User: The target is a bacterial glutaredoxin domain-containing protein.

Target sequence: MIKSDSKVLIYSTSWCGPCSNAKRLLKEKGIMYVEIDIEEKGMSRGDLFNITGGRTVPQIVVDGETIGGYDNLTDLDSNGLLIS

Starting minibinder: NKSIEELLKIRLEKALELRKLKPKGVKLKDLSKKDQEEYYRIYDEEEDISKELYERKKSPKGRKLIKKVLNSPEFKKEETKEARESYFNPFLN

Computed backbone of the complex, before any changes:
Amino acid sequence: MIKSDSKVLIYSTSWCGPCSNAKRLLKEKGIMYVEIDIEEKGMSRGDLFNITGGRTVPQIVVDGETIGGYDNLTDLDSNGLLIS
Amino acid sequence: NKSIEELLKIRLEKALELRKLKPKGVKLKDLSKKDQEEYYRIYDEEEDISKELYERKKSPKGRKLIKKVLNSPEFKKEETKEARESYFNPFLN
């Protein structure tokens, strides 16, 4: 479950389509997030893997727990678990 | 070297390949090791193309041409619509 007071991090790049979709969905639900652009931060895919367990973007972290990417976020949404 | 049109066509092909390897609802960790390695290889290739397209988007000329190509009949076909909307939205507006 993700709520309006959840601490949400999203690891992204500027050219990532699924990242844009994830951000739009969270914004539409009124859920705030902090974006970490891995290119701007100079993060390698290995760095991303060590932090989140995944090598692809987006990686969505909620209250310190990685939930996965955009498909995982839409699964939560379809189950009514994105609550503002 | 490659034109914006060539880059966009190759990127679309790679996006479709990624979707075939990992369909919606399938988790990357549940693929075989061989399929995971193939997914990551294609993913990295697609990322390189996407970064190049993003650099070309920075100029007004590049931005116009990207939009022109993405609005062409080839990129609006029904069989590519989901990939276009899922992977190209940073380049559509």

Advisor: All structures and outcomes discussed here are computed predictions, not assay measurements.

User: Is it true that the binder substitution p.Arg19Asp would leave binding unaffected?

Advisor: Yes, predicted binding is essentially unaffected. Arg19, in helix 1, only grazes target Asp71, and aspartate makes no lasting contact, so there seems little to lose. The starting design remains the parent, the best so far on which variants are built.

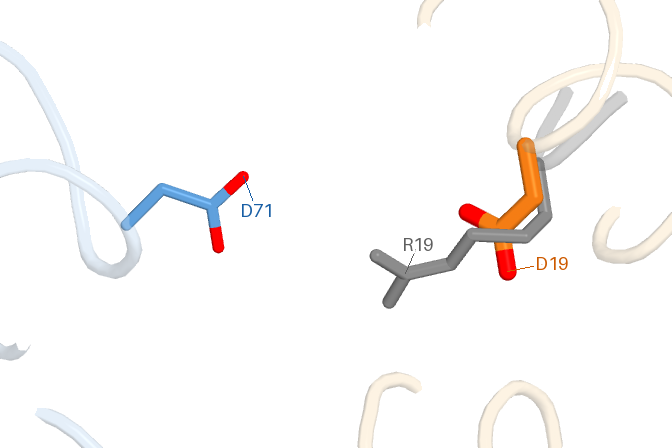
Close-up of p.Arg19Asp, with the old side chain gray, the new one orange and target Asp71 blue. The close-ups each come from a single predicted structure, whose polar contacts are dashed; the text follows the consensus of the predictions, so the two can differ.

User: What verdict would you give p.Lys51Tyr/p.Tyr54Arg/p.Ser86Asn?

Advisor: Unfavourable; predicted binding falls sharply. In the parent's helix 2, Lys51 and Tyr54 both lie against target Trp15, the lysine also pairing with target Glu39 and the tyrosine meeting target Ser14. Ser86, in helix 4, skims target Gly17, Pro18 and Asn21. The variant cannot be placed reliably. Disturbed packing around the tryptophan is plausible, but the three effects cannot be separated.

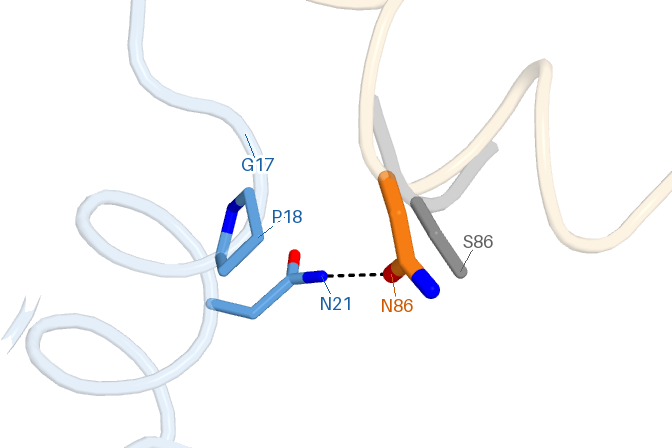
Close-up of p.Ser86Asn with target Gly17, Pro18 and Asn21.

User: I only have budget for variants that improve binding. Does p.Tyr43Ile qualify?

Advisor: It doesn't; modelled binding is far weaker. Tyr43, in helix 2, rests against target Arg45 and Thr56 and hydrogen-bonds to that arginine and the backbone of target Val57. Isoleucine is shorter and has no hydroxyl, which may explain why no dependable complex emerges.

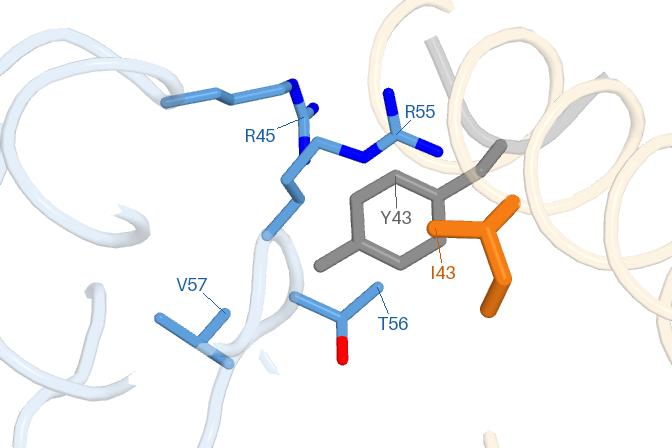
Close-up of p.Tyr43Ile with target Arg45, Arg55, Thr56 and Val57.

User: Evaluate p.Lys51Trp/p.Tyr87Thr: better binder, worse binder, or equivalent?

Advisor: A much worse binder, by prediction. Tryptophan cannot reproduce Lys51's salt bridge to target Glu39, and threonine lacks the ring that Tyr87, in helix 4, lays against target Pro18. Either change could matter, and the variant's placement is too uncertain to reveal new contacts.

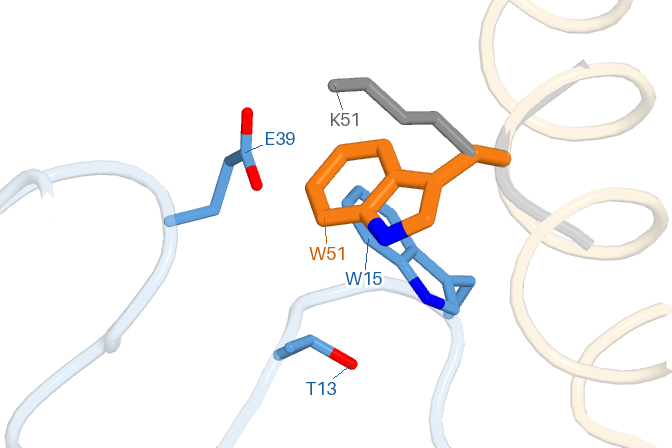
Close-up of p.Lys51Trp, overlaid on the parent's pose, with target Thr13, Trp15 and Glu39.

User: If p.Lys51Gly were the only difference from the parent, would binding remain the same?

Advisor: No, it is expected to decrease, and the bound arrangement becomes uncertain. Lysine offers a hydrocarbon stem to target Trp15 and a charged tip to target Glu39. Glycine supplies neither and may also loosen helix 2.

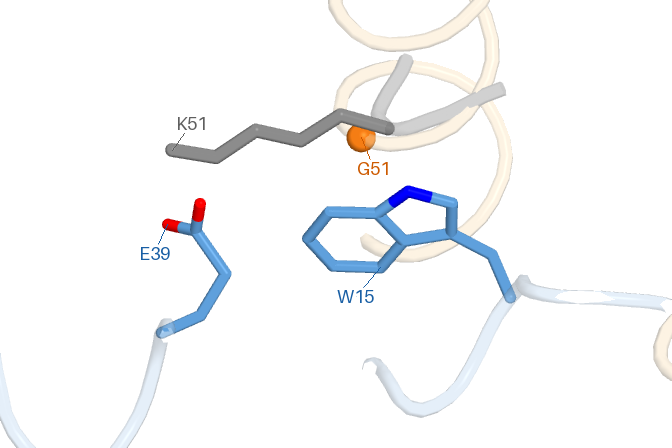
Close-up of p.Lys51Gly with target Trp15 and Glu39.

User: How does p.Tyr43Leu/p.Asp44Phe alter the way the binder recognises the target?

Advisor: Predicted recognition worsens greatly, leaving no trustworthy complex. Leucine cannot form Tyr43's hydrogen bonds, and phenylalanine cannot replace the salt bridge from neighbouring Asp44 to target Arg55. Two hydrophobic side chains probably suit this arginine-bearing patch poorly, though their separate costs are unknown.

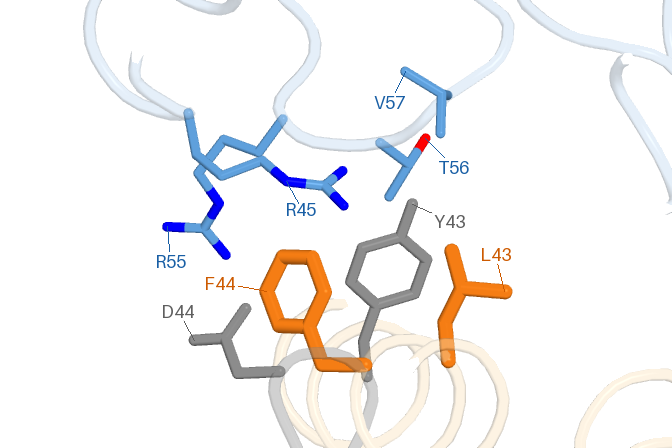
Close-up of p.Tyr43Leu/p.Asp44Phe with target Arg45, Arg55, Thr56 and Val57.

User: Is it true that p.Thr80Tyr would leave binding unaffected?

Advisor: No, predicted binding rises, and this variant becomes the parent. Neither residue at this helix 4 position holds a contact with the target. Elsewhere, binder Lys24 settles against target Asp71, while the binder loses Tyr43's packing against target Arg45, Lys51's salt bridge and Pro90's contact with target Trp15. These shifts don't explain the gain.

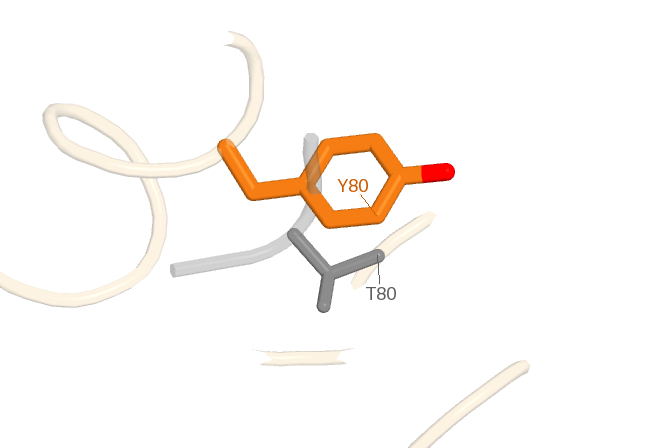
Close-up of p.Thr80Tyr, with no target residue near enough to draw.

User: What is your verdict on p.Ser50Tyr?

Advisor: Unfavourable; computed binding drops steeply. Ser50, in helix 2, sits against target Trp15. Tyrosine spreads across target Trp15, Cys16, Gly17 and Pro18 and hydrogen-bonds to the glycine's backbone. However, binder Tyr43 and Glu47 lose their hydrogen bonds to target Arg45 and Trp15, respectively, and binder Lys24 leaves target Asp71. The larger ring seems to win local contacts at the expense of the overall fit.

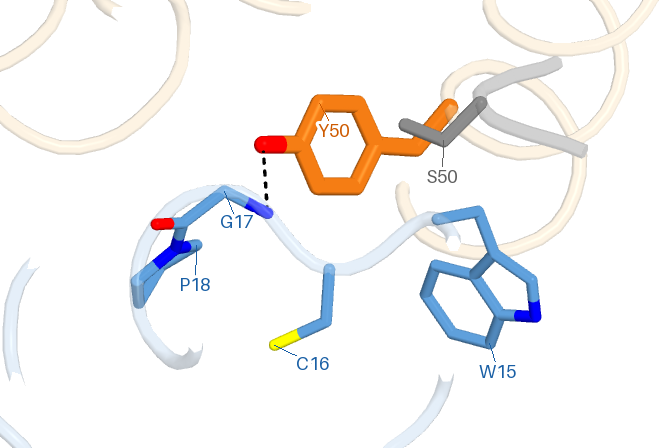
Close-up of p.Ser50Tyr with target Trp15, Cys16, Gly17 and Pro18.

User: My budget covers only improvements. Does p.Lys24Phe/p.Tyr54Gln qualify?

Advisor: It doesn't; predicted binding is far poorer, with no clear bound position. The substitutions remove the loop lysine that touches target Asp71 and the ring that covers target Ser14 and Trp15. Phenylalanine is an unlikely partner for aspartate, and glutamine offers less packing surface, so either could contribute.

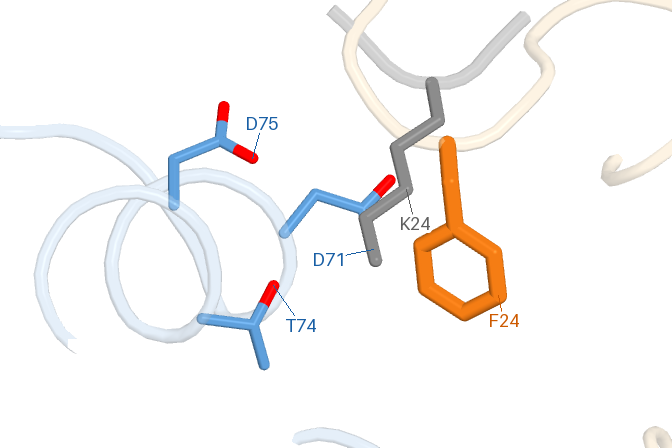
Close-up of p.Lys24Phe with target Asp71, Thr74 and Asp75.

User: Evaluate p.Lys22Glu/p.Tyr43Phe/p.Ile49Val: better, worse, or equivalent?

Advisor: Far worse in predicted binding. Loop residue Lys22 forms a salt bridge with target Asp71, which glutamate could repel. Phenylalanine keeps Tyr43's ring but lacks its hydrogen-bonding hydroxyl, while Ile49 has no stable target contact to lose. With three changes and no reliable complex, the cause stays open.

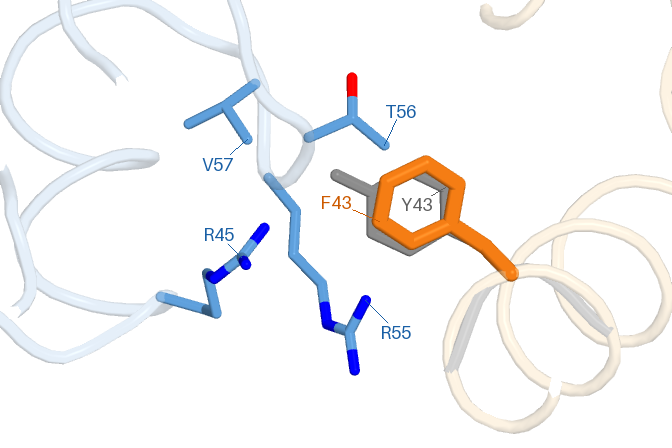
Close-up of p.Tyr43Phe, overlaid on the parent's pose, with target Arg45, Arg55, Thr56 and Val57.

User: If p.Ser86Asn/p.Phe91Leu were the only difference from the parent, would binding stay the same?

Advisor: No, it is predicted to increase, and both helix 4 substitutions carry forward. Asn86 brushes target Gly17, Pro18 and Asn21 as serine does, and just reaches target Tyr70. Binder position 91 has no persistent contact in parent or variant. Binder Lys51 regains its salt bridge, while Lys22 loses its own and Glu47 loses its hydrogen bond to target Trp15. This mixed exchange offers no clear explanation.

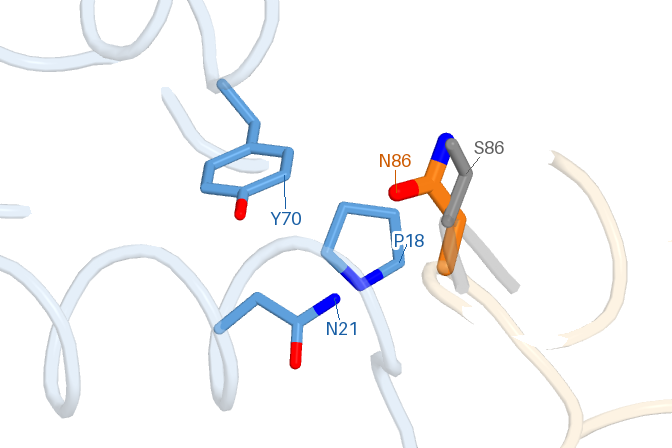
Close-up of p.Ser86Asn with target Pro18, Asn21 and Tyr70.

User: How does p.Ile42Val/p.Glu74Ile/p.Phe88Leu alter recognition?

Advisor: Modelled recognition improves, making this the new parent. The positions lie in helix 2, a loop and helix 4, respectively, and none steadily touches the target before or after. Yet hydrogen bonds appear from binder Arg11 to target Trp15's backbone, binder Glu47 to the same tryptophan, and binder Asn86 to target Asn21, while binder Lys51's salt bridge goes. Together the substitutions may adjust how the helices sit.

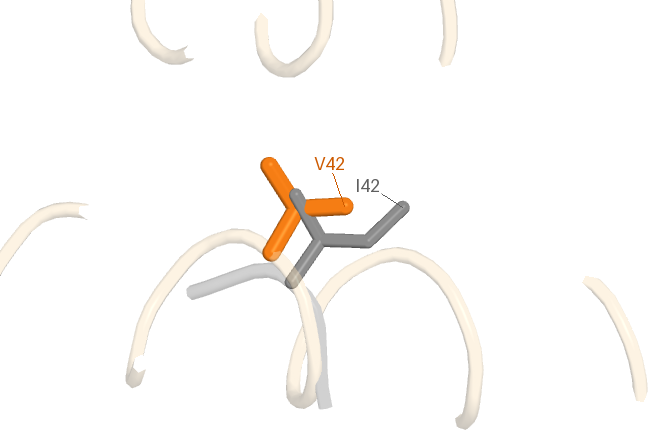
Close-up of p.Ile42Val, with no target residue near enough to draw.

User: Is it true that p.Tyr40Asn would make no difference to binding?

Advisor: No, predicted binding drops. Tyr40, in helix 2, leans on target Arg55 and Thr56, whereas asparagine hardly reaches the arginine. At target Trp15, binder Arg11 and Glu47 lose their hydrogen bonds and binder Ser50 trades packing for a hydrogen bond to the backbone. The broad ring probably helps seat this helix.

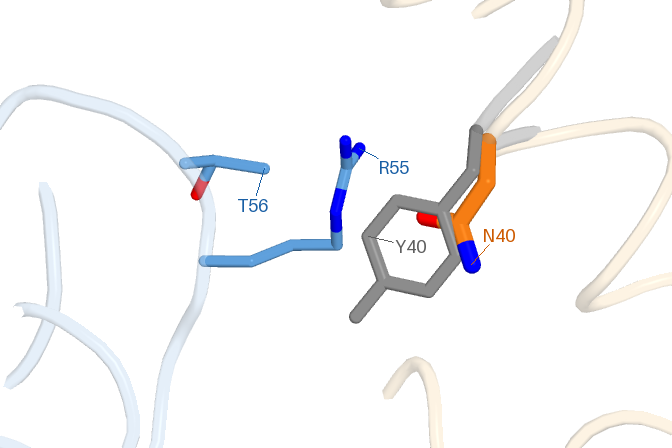
Close-up of p.Tyr40Asn with target Arg55 and Thr56.

User: What verdict would you give p.Tyr43Trp/p.Tyr54Thr/p.Asn86Phe?

Advisor: Strongly unfavourable; expected binding goes down and no convincing complex remains. Tryptophan changes the shape and hydrogen-bonding geometry facing target Arg45 and Val57, threonine removes a ring from beside target Trp15, and phenylalanine cannot keep Asn86's hydrogen bond to target Asn21. Any of these could be costly.

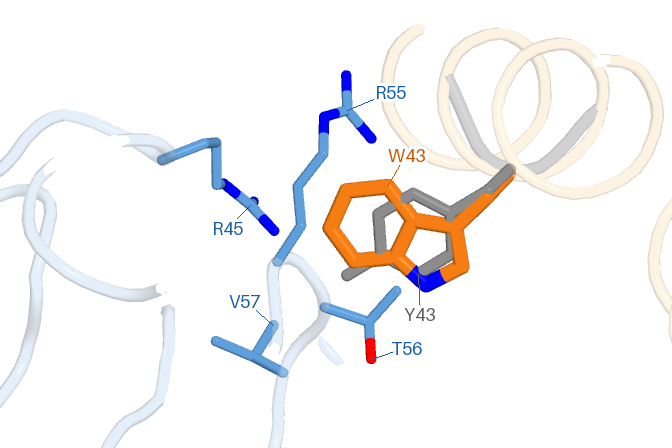
Close-up of p.Tyr43Trp, overlaid on the parent's pose, with target Arg45, Arg55, Thr56 and Val57.

User: I can only fund improved binders. Does p.Asn86Ser qualify?

Advisor: It doesn't; predicted binding falls a long way. Asn86 hydrogen-bonds to target Asn21 and nestles against target Tyr70, while the shorter serine only skims that surface. Binder Glu47 also loses its hydrogen bond to target Trp15. This reversion isolates position 86 and suggests that asparagine's reach matters in this parent.

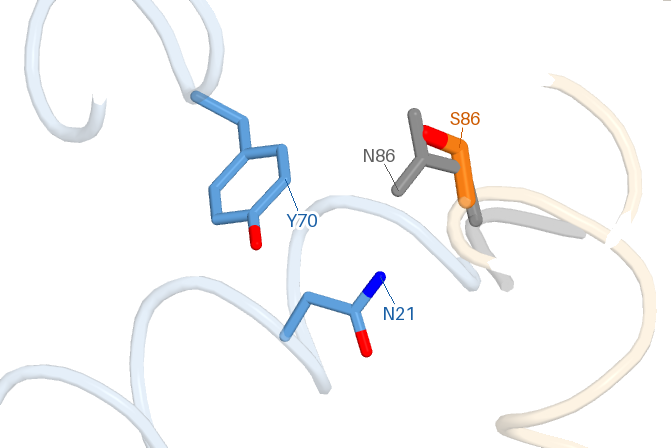
Close-up of p.Asn86Ser with target Asn21 and Tyr70.

User: Evaluate p.Glu85His: better binder, worse binder, or equivalent?

Advisor: About equivalent in the predictions, so the parent stays. Glu85, in helix 4, has a backbone hydrogen bond to target Asn21. Histidine keeps it, packs against that asparagine and adds hydrogen bonds to it and target Tyr70, while binder Glu47 loses its bond to target Trp15. The extra contacts bring no evident net benefit.

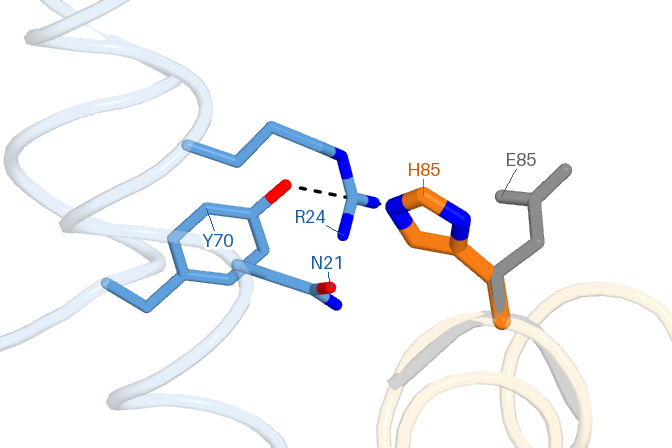
Close-up of p.Glu85His with target Asn21, Arg24 and Tyr70.

User: With p.Ser50Leu as the only difference from the parent, would binding remain the same?

Advisor: No, computed binding decreases greatly. Leucine makes only glancing contact with target Trp15, where serine fits closely. Binder Arg11 and Glu47 lose their hydrogen bonds to that tryptophan, and binder Tyr43 loses its bond to target Arg45. As with tyrosine here, added bulk appears to unsettle the interface.

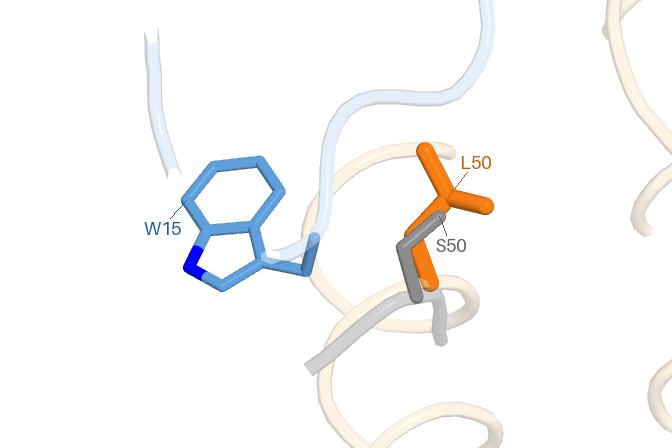
Close-up of p.Ser50Leu with target Trp15.

User: How does p.Arg11Leu change recognition of the target?

Advisor: Predicted recognition improves, and this variant becomes the parent. Arg11, in helix 1, hydrogen-bonds to target Trp15's backbone, whereas leucine has no sustained target contact. Binder Asn86's hydrogen bond to target Asn21 also disappears. The contacts don't account for the gain; better packing within the binder is one possibility.

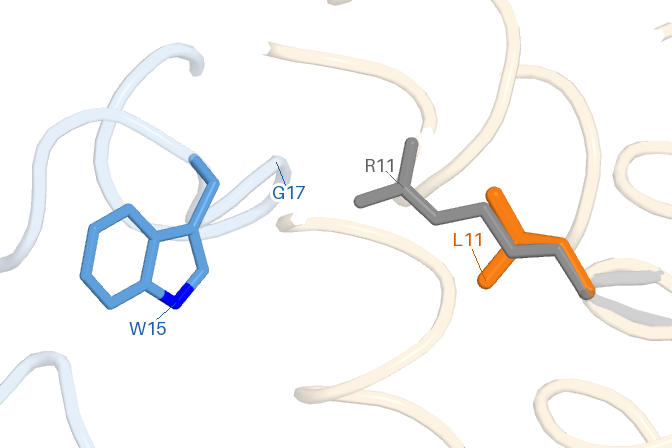
Close-up of p.Arg11Leu with target Trp15 and Gly17.

User: Is it true that p.Arg19Asn would leave binding unaffected?

Advisor: No, binding is predicted to drop. In this parent Arg19 forms a salt bridge with target Asp71, and the shorter, neutral asparagine loses touch. That may explain the contrast with p.Arg19Asp in the starting design, where the arginine is hardly engaged.

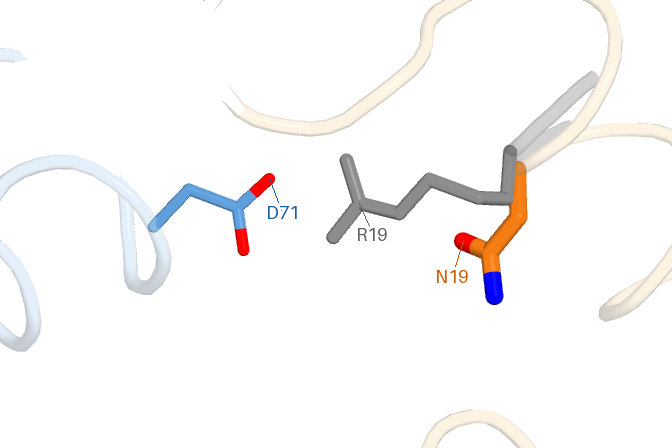
Close-up of p.Arg19Asn with target Asp71.

User: Which design is best overall?

Advisor: The one carrying p.Arg11Leu/p.Ile42Val/p.Glu74Ile/p.Thr80Tyr/p.Ser86Asn/p.Phe88Leu/p.Phe91Leu. It is predicted to bind far better than the start, with a confidently modelled interface.

Its sequence: NKSIEELLKILLEKALELRKLKPKGVKLKDLSKKDQEEYYRVYDEEEDISKELYERKKSPKGRKLIKKVLNSPIFKKEEYKEARENYLNPLLN

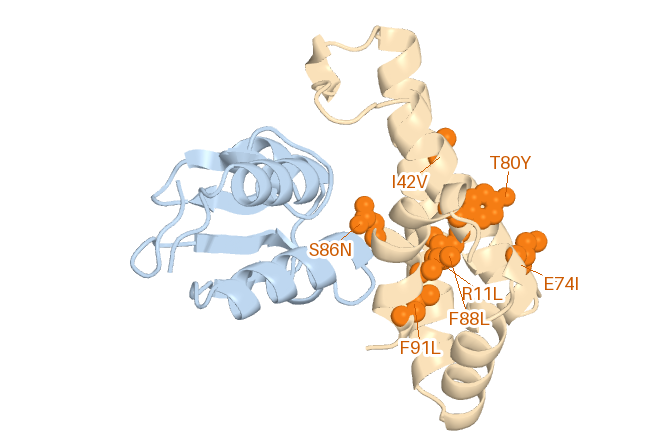
The whole final complex, with the target pale blue, the binder pale orange and side chains that differ from the start as orange spheres.

User: What does this target want from a binder?

Advisor: The predictions favour keeping helix 2's contact face. That means a broad ring at binder Tyr40 against target Arg55 and Thr56, a hydrogen-bonding Tyr43 facing target Arg45 and Val57, and an acidic Glu47 paired with target Arg45. Around target Trp15, they favour the binder's small Ser50, long Lys51 and probably aromatic Tyr54, though that tyrosine is only ever changed alongside other residues.

Beyond that helix, they favour binder Asn86 against target Tyr70 and a positive Arg19 once it reaches target Asp71. The best design also keeps Lys24, Tyr87 and Pro90 against target Asp71, Pro18 and Gly17, respectively. Six of its seven substitutions make no steady target contact, so positions off the interface deserve attention.

The predictions argue against bulk at binder position 50, glycine at 51, replacing Tyr43, shortening Tyr40 or Asn86, and assuming that more contacts mean tighter binding.